The surface this binder covers combines two kinds of chemistry. Strands offer aromatic rings and a lysine, the loops beside them are rich in acidic side chains and exposed backbone, and a short helical stretch adds a polar and a greasy residue. The target is an RNA-binding protein from Lachnospiraceae, and the sequence below may be one domain of it. The binder is a nanobody, a single antibody domain that usually makes most of its contacts through three loops, CDR1, CDR2 and CDR3. No binding was ever measured here: the structures and the effects on binding are both the output of a prediction model.

Target: MIDMRTGMLVKSKAGHDKDQIYLIWKEEGSYIYVVDGVHRMIDKPKKKRKIHVQPICRYYEISEADNVKIKKIIKDYVQERKTGHKEE

Starting binder: QVQLQESGGGLVQAGGSLRLSCAASGTSSSISYMGWYRQAPGKERELVAGITSDGITFYADSVKSRFTISRDNAKNTVYLQMNSLKPEDTAVYYCAALLSGGSGRLYWGQGTQVTVSS

Predicted structure:
């Protein structure tokens, strides 16, 4: 089982937000609270079951991050995938 | 412009307690999130505890069960009750706030020093 922790990128596997990219803000047992800096900001995180997301093994230090930084992290990741440049 | 005023810092012996307060003023906007962050010498600033206007709380693992965050929405004030303090809790503690409908940036206080002696 992949360790899901604060600052990890995930992609939703199901529901109305399928394929949406988030950062994990908080882990709580079988659940996580996720943010995107746009619709799900740090004042209104979304609660999701761990089984409903796909981990993306990218970790970011977000302990002091605000919504602007969170939005930029996700935007940069999405843009990176569109250009086809992939570094591991 | 929003102003955040921290109080309650100081010097305390290990095992002791302190209560931090932070009052927000200077804005007509609702404050949707308030939090406490800390920075120890040589380290990056980190979240200690946060609370949304809906009452959802977040805690760093290092402070769980020892620290309690609360807020008084009518006063735009957040509190941090710090119990069982350890020397590693020594840091400057900063209050932060997020305004509803704003840019999404955190507003920061100037910080209050907490020093825990062994």
């Amino acid at each position: 089982m992949i360790d899901m922790r604060t600052g990890m990128l995930v992609k939703s596997k199901a529901g109305h937000d399928k394929d949406q990219i988030y950062l994990i803000w908080k882990e709580e047992g079988s659940y996580i609270y996720v943010v995107d800096g746009v619709h799900r900001m740090i004042d209104k995180p979304k609660k999701k079951r761990k089984i409903h997301v796909q981990p993306i093994c990218r970790y970011y230090e977000i302990s002091e991050a605000d919504n602007v930084k969170i939005k930029k992290i996700i935007k940069d990741y999405v843009q990176e995938r569109k250009t086809g440049h992939k570094e591991e | 412009q929003v102003q955040l005023q921290e109080s309650g810092g100081g010097l305390v012996q290990a095992g002791g307690s302190l209560r931090l307060s932070c009052a927000a003023s200077g804005t007509s906007s609702s404050i949707s999130y308030m939090g406490w962050y800390r920075q120890a010498p040589g380290k990056e600033r980190e979240l200690v505890a946060g609370i949304t206007s809906d009452g959802i709380t977040f805690y760093a693992d290092s402070v769980k069960s020892r620290f309690t965050i609360s807020r008084d929405n009518a006063k735009n004030t957040v509190y941090l009750q710090m119990n069982s303090l350890k020397p590693e809790d020594t840091a400057v503690y900063y209050c932060a706030a997020l305004l509803s409908g704003g840019s999404g940036r955190l507003y920061w206080g100037q910080g209050t020093q907490v020093t825990v002696s062994s």

Residues are numbered sequentially along each chain, not by an antibody scheme. The starting design is the first incumbent, meaning the best design so far. Each step changes one or two residues of the incumbent, and the result replaces it only if it ranks higher.

In the starting model, CDR1 of the binder sits over the target's loop residues I42 and D43: S32 hydrogen-bonds to D43, and Y33 rests on both residues. In CDR2, T52 also touches D43, F58 lies against W25 and K26 on the strands, and the backbone of T57 hydrogen-bonds to K26. In CDR3, L98 touches D43, G104 pairs backbone to backbone with N67, R105 lies against V68, and L106 meets D66 through both its side chain and its backbone. From the framework, Y37 touches E64 and L47 pairs with S63, backbone to backbone.

Step 1 makes two changes, F58→H in CDR2 and R105→K in CDR3. The result ranks lower than the incumbent, which stays. F58 had been covering the target's W25 and K26, and R105 had been lying against V68. The model does not place either new side chain with confidence, so their contacts cannot be read. Histidine has a smaller, more polar ring than phenylalanine, which may suit W25 less well, but the pairing leaves each change's share unknown.

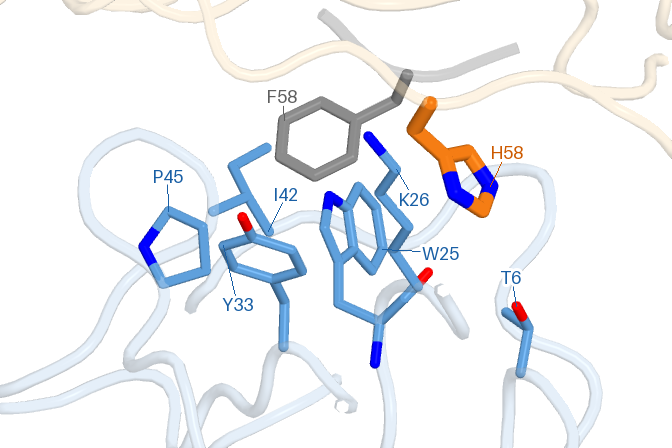
Close-up of F58→H near target residues W25, K26 and Y33, with the old side chain in gray, the new one in orange and the target in blue. These views use one predicted model apiece and draw its polar contacts as dashes; the text goes by what most predictions agree on, which may be fewer bonds.

Step 2 pairs Y33→N in CDR1 with F58→E in CDR2. Predicted affinity decreases, and the incumbent is kept. In the incumbent, the binder's Y33 rests on the target's I42 and D43, while F58 rests on W25 and K26. Neither N33 nor E58 gets a reliable position. Both changes give up an aromatic ring, a plausible cost on a surface with greasy and aromatic residues, though the two losses cannot be told apart.

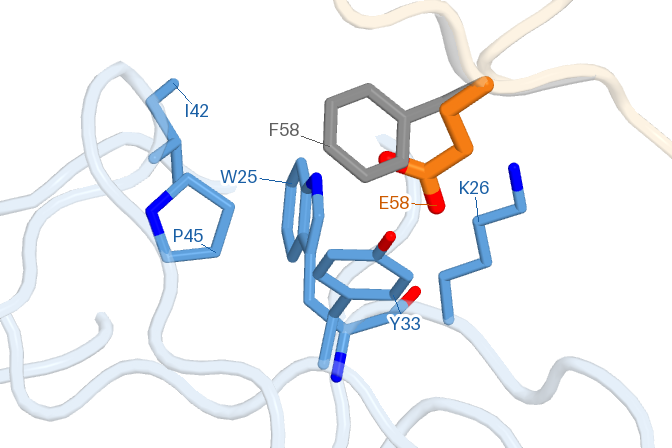
Close-up of F58→E, laid onto the incumbent's pose, near target residues W25, K26 and Y33.

Step 3 combines F58→Y with L98→I, the second in CDR3. Again the predicted affinity is lower, so neither change is carried forward. Tyrosine keeps the ring that faces W25 and K26 and adds a hydroxyl; isoleucine keeps the greasy character of L98, which touches D43. Both are mild replacements, yet neither is placed with confidence. The added hydroxyl may be unwelcome where phenylalanine sat, but L98→I could equally be responsible.

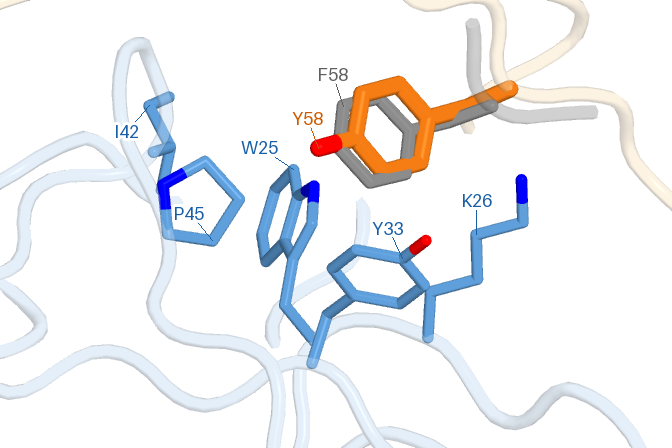
Close-up of F58→Y near target residues W25, K26 and Y33.

Step 4 changes I56→F in CDR2 and L106→Q in CDR3. This version ranks lower than the incumbent and is dropped. I56 only grazes the target's Y33, whereas L106 lies against D66 and also hydrogen-bonds to it through its backbone. The new residues have no dependable position. Glutamine replaces a greasy side chain with a polar one, which may weaken the packing there, but the larger ring at position 56 cannot be ruled out as the cause.

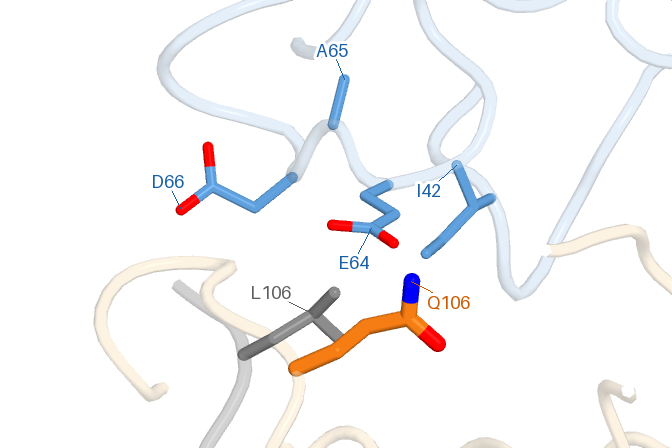
Close-up of L106→Q near target residues I42, E64, A65 and D66.

Step 5 introduces S32→I in CDR1 and D54→L in CDR2. Predicted affinity falls, and the incumbent stands. S32 both touches D43 and hydrogen-bonds to it; D54 has no steady contact with the target. Where the two new side chains settle is unclear. Isoleucine's side chain cannot hydrogen-bond to D43, which offers a likely reason, but D54→L came along with it and may contribute.

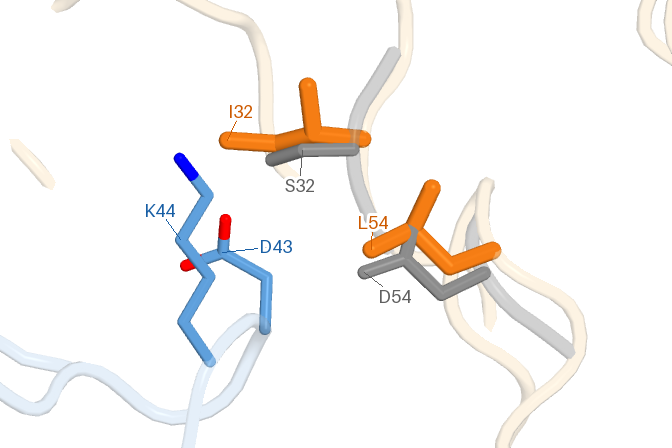
Close-up of S32→I and D54→L near target residues D43 and K44.

Step 6 is a single change in CDR3, S103→T. Predicted affinity is about the same, so the incumbent stays. S103 makes only a glancing contact with V68, and T103 does likewise. Other contacts move: the binder's R105 leaves V68 for D66, and L106 now touches I42, but L47 loses its backbone pairing with S63 and T57 its backbone hydrogen bond to K26. The binder's E44 also comes close to the target's E61, which carries the same charge. Gains and losses may roughly cancel.

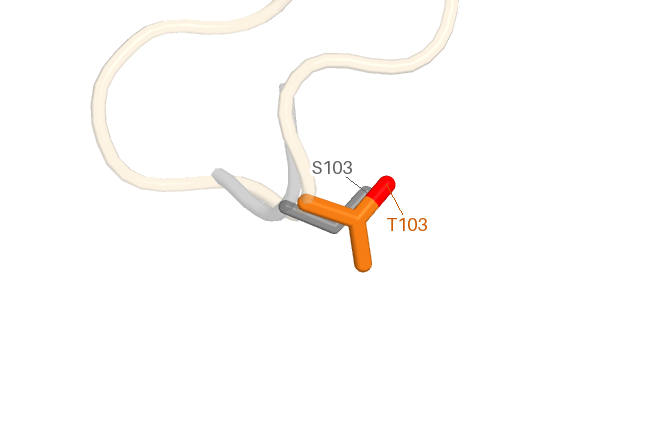
Close-up of S103→T, with no target residue close enough to be drawn.

Step 7 brings together S32→N in CDR1 and F58→P in CDR2. The design ranks lower, and the incumbent remains. Asparagine is still able to hydrogen-bond, as S32 does with D43, while proline has no aromatic ring to set against W25 and K26. Neither replacement is confidently positioned. Losing the ring is the more obvious chemical cost, but the paired design does not prove it.

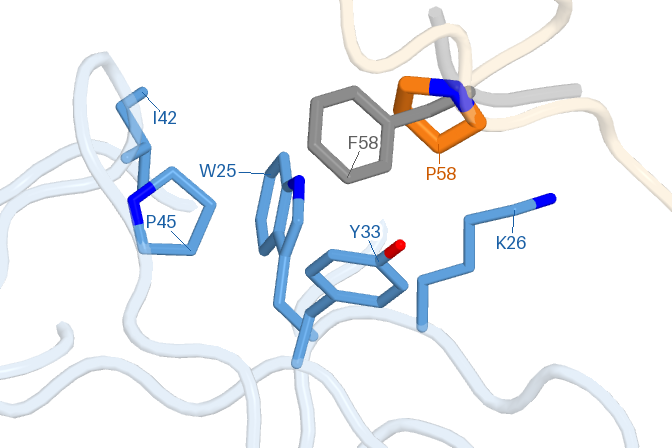
Close-up of F58→P near target residues W25, K26 and Y33.

Step 8 changes one CDR3 residue, L106→R. Its predicted affinity is lower than the incumbent's, and the change is discarded. L106 touches D66 with its side chain and hydrogen-bonds to it through its backbone. Arginine, with a charge opposite to that of D66, might look like an improvement, yet the model finds no settled place for it. Its length and charge may fit poorly where a compact, greasy side chain sat.

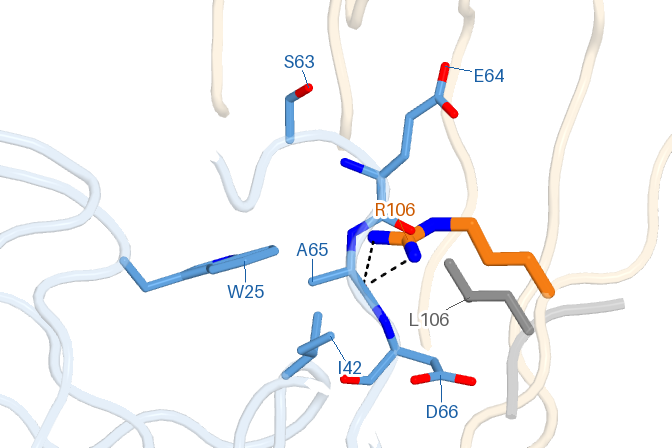
Close-up of L106→R near target residues I42, E64, A65 and D66.

Step 9 returns to the same position with L106→I. The outcome is a lower rank, and L106 is retained. Isoleucine has the same atoms as leucine in a different branching pattern, so greasiness hardly changes, yet I106 is not reliably placed beside D66. Because this change stands alone, the drop belongs to it, and the side chain's shape is the likeliest reason.

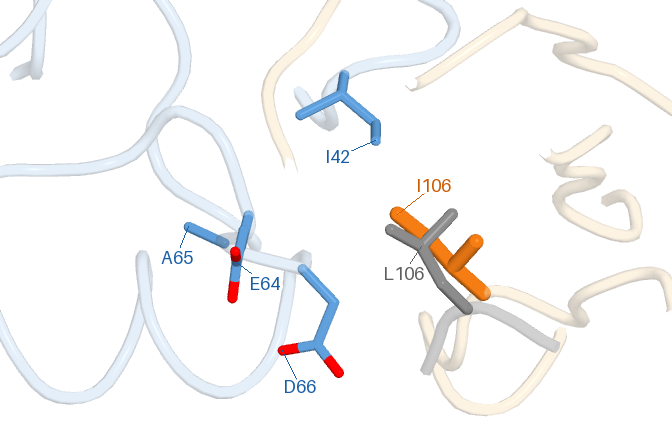
Close-up of L106→I near target residues I42, E64, A65 and D66.

Step 10 sets Y33→R in CDR1 beside T57→E in CDR2. Predicted affinity decreases, and the incumbent holds. The binder's Y33 rests on I42 and D43, and the backbone of T57 hydrogen-bonds to K26. On charge alone, both changes look reasonable: arginine would face the acidic D43, and glutamate the basic K26. Neither is placed with confidence, and the contacts do not explain the drop.

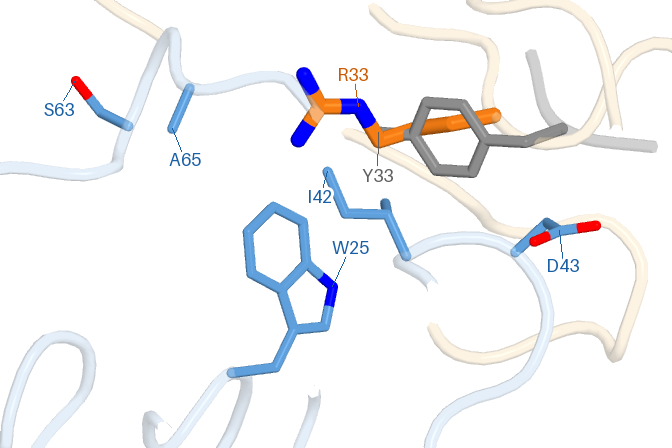
Close-up of Y33→R near target residues I42, D43, S63 and A65.

Step 11 changes G104→R in CDR3. The design ranks level with the incumbent, which is therefore kept. G104 pairs with N67 backbone to backbone, and it has no side chain to lose. The model is unsure where R104 sits, so it cannot be said whether that pairing survives. Since every amino acid except proline has the same backbone hydrogen-bonding groups, the position may not depend strongly on which side chain it carries.

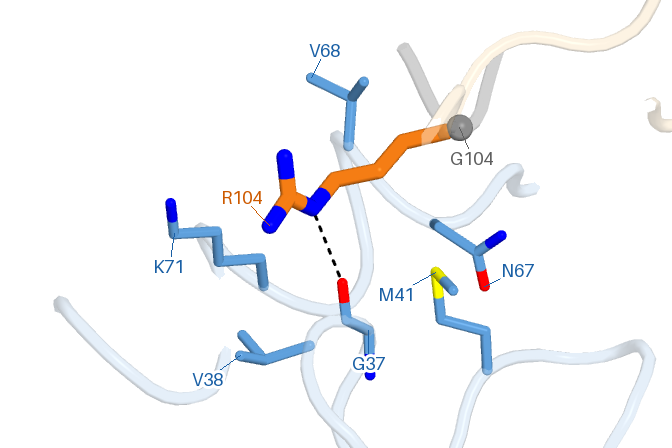
Close-up of G104→R near target residues N67, V68 and K71.

Step 12 places an arginine in CDR2, T52→R. Predicted affinity is lower, and T52 stays. T52 touches D43, so a positive charge here would face a negative one. Even so, R52 has no trustworthy position. Arginine is far bulkier than threonine, and there may not be room for it; attraction between opposite charges is evidently not enough in the model.

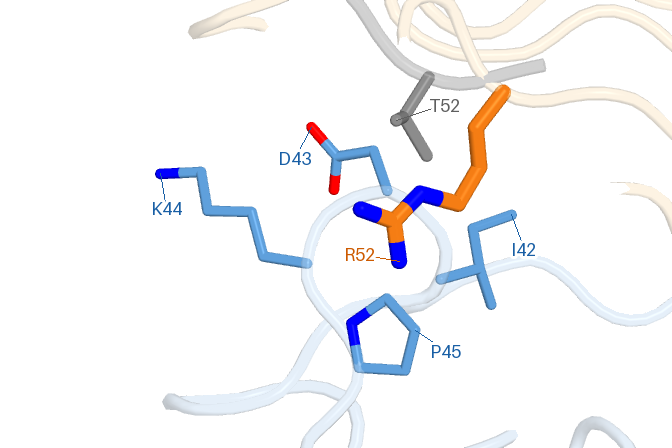
Close-up of T52→R near target residues I42, D43 and K44.

Step 13 joins S32→K in CDR1 to S103→E in CDR3. The pair ranks lower than the incumbent and goes no further. Lysine has the right charge for D43, which S32 contacts, whereas glutamate puts a charge near the greasy V68, which S103 only brushes. Both new side chains are left without a clear position. The glutamate may be the poorer match, but nothing here separates the two effects.

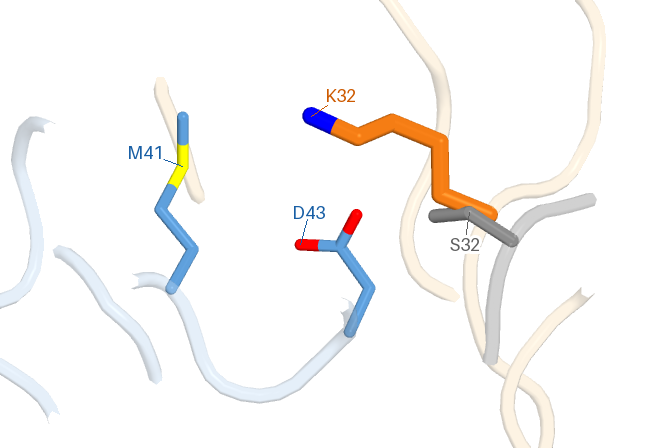
Close-up of S32→K near target residues M41 and D43.

Step 14 makes F58→G in CDR2, this time with no partner. Predicted affinity drops, and F58 remains. Glycine removes the whole side chain that lay against W25 and K26, and the model does not fix its position. With nothing else altered, the loss can be assigned to this position, most simply to the missing aromatic ring.

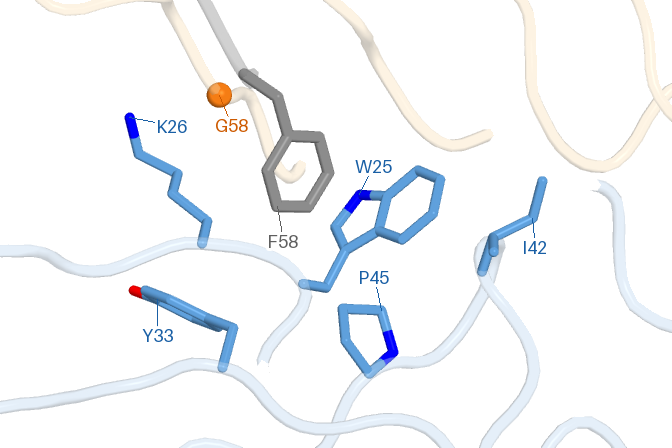
Close-up of F58→G near target residues W25, K26 and Y33.

Step 15 changes L98→R in CDR3. This design ranks higher and becomes the new incumbent, so R98 is carried forward. L98 touched only D43. R98 lies against W25 and I42, and its side chain hydrogen-bonds to the backbone of S63 and A65. The whole pose shifts: the binder's R45 forms a salt bridge with E64, the side chain of Y37 hydrogen-bonds to the backbone of S63, and I56 now rests on K26. In exchange, S32 no longer packs against D43, and the binder's Y33 leaves both I42 and D43. A long side chain that is both polar and charged probably suits this site, with its exposed backbone and acidic loop, better than a short greasy one.

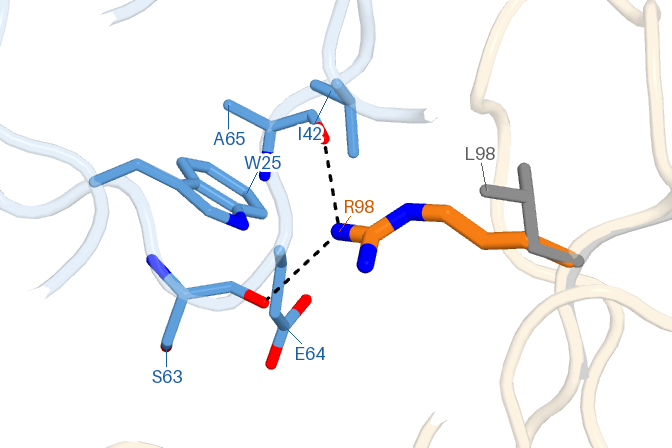
Close-up of L98→R near target residues W25, I42, S63 and A65, with the old binder laid onto the new pose.

Step 16 works on the new incumbent and changes R98→Y. Predicted affinity is far lower, and R98 is kept. Tyrosine could in principle lie against W25 and I42 as R98 does, but it has no positive charge and fewer groups for hydrogen bonding to the backbone of S63 and A65. Y98 has no confident position. The likely cost is the loss of arginine's polar contacts.

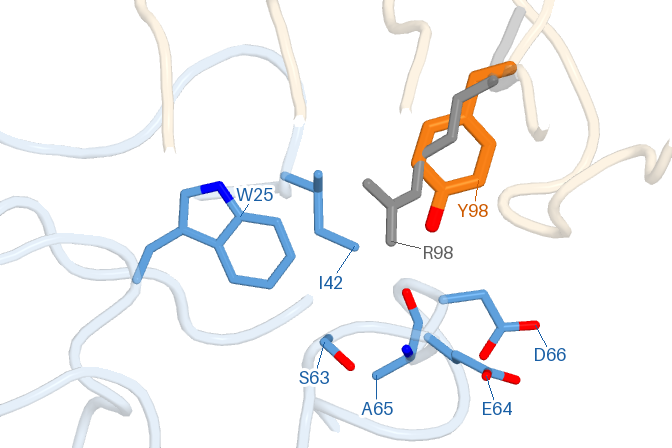
Close-up of R98→Y, laid onto the incumbent's pose, near target residues W25, I42, S63 and A65.

Step 17 combines I56→M in CDR2 with S103→T in CDR3. Predicted affinity is far higher, and both changes are carried forward. I56 rested on K26; M56 does too, and also reaches the target's Y33, perhaps because methionine is longer and more flexible. At position 103 the contacts are unchanged: serine and threonine alike hydrogen-bond to N67 through their backbone. S103→T alone made little difference in step 6, but that was in an earlier pose, so the gain cannot be credited to either change. Nor do the modest contact differences explain its size.

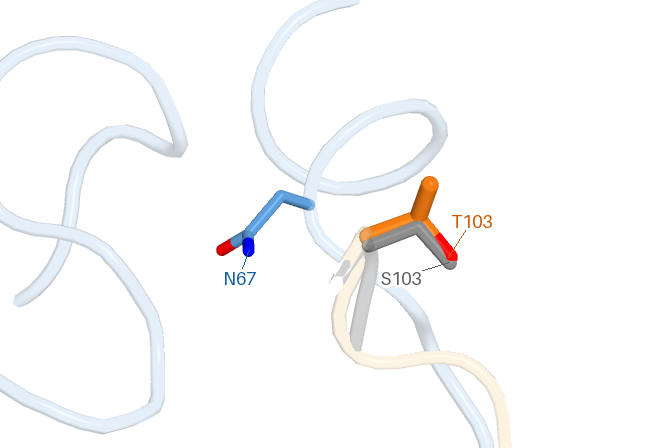
Close-up of S103→T near target residue N67.

The step 17 design is the best overall. It carries L98→R, I56→M and S103→T, and ranks far higher than the starting binder, though the model is only moderately confident in its interface.

Final binder: QVQLQESGGGLVQAGGSLRLSCAASGTSSSISYMGWYRQAPGKERELVAGITSDGMTFYADSVKSRFTISRDNAKNTVYLQMNSLKPEDTAVYYCAARLSGGTGRLYWGQGTQVTVSS

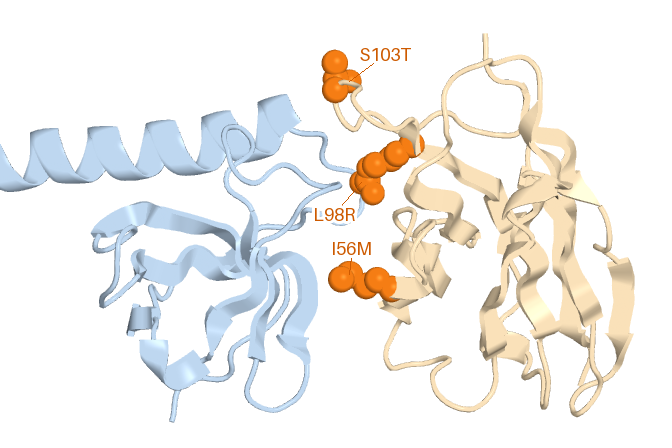
The whole final complex, with the target in pale blue, the binder in pale orange and the side chains that differ from the start as orange spheres.

What does this target want from a binder? The predictions favor an arginine at position 98, resting on W25 and I42 and hydrogen-bonding to the backbone of A65. Leucine ranks lower there and tyrosine far lower; isoleucine was tried only alongside another change. They also favor phenylalanine at position 58, against W25 and K26. Glycine alone ranks lower, and histidine, glutamate, tyrosine and proline all sit in designs that rank lower, though each had a partner. At position 106 leucine is preferred: arginine and isoleucine each rank lower alone, and glutamine does so in a pair. In the final model, this leucine touches E64.

Around these, M56 rests on K26 and the target's Y33, while the backbones of T57, G101 and T103 hydrogen-bond to K26, D43 and N67 respectively. Methionine at 56 and threonine at 103 are favored as a pair, not proven singly. The framework residues Y37, R45 and W108 all meet E64, R45 through a salt bridge; none of them was varied, so their importance is inferred from contacts alone.

The main thing to avoid is placing positive charge by simple attraction to the acidic loops. Arginine helps at 98, but lowers the ranking at 52 and 106, so the predictions favor it only where its whole side chain finds partners. Replacing F58 or reshaping L106 is also disfavored. Positions 32 and 33 remain open: every change there came with another, and neither residue is among the contacts of the final interface. Position 104 seems tolerant, at least in the starting design, where arginine ranked level with glycine.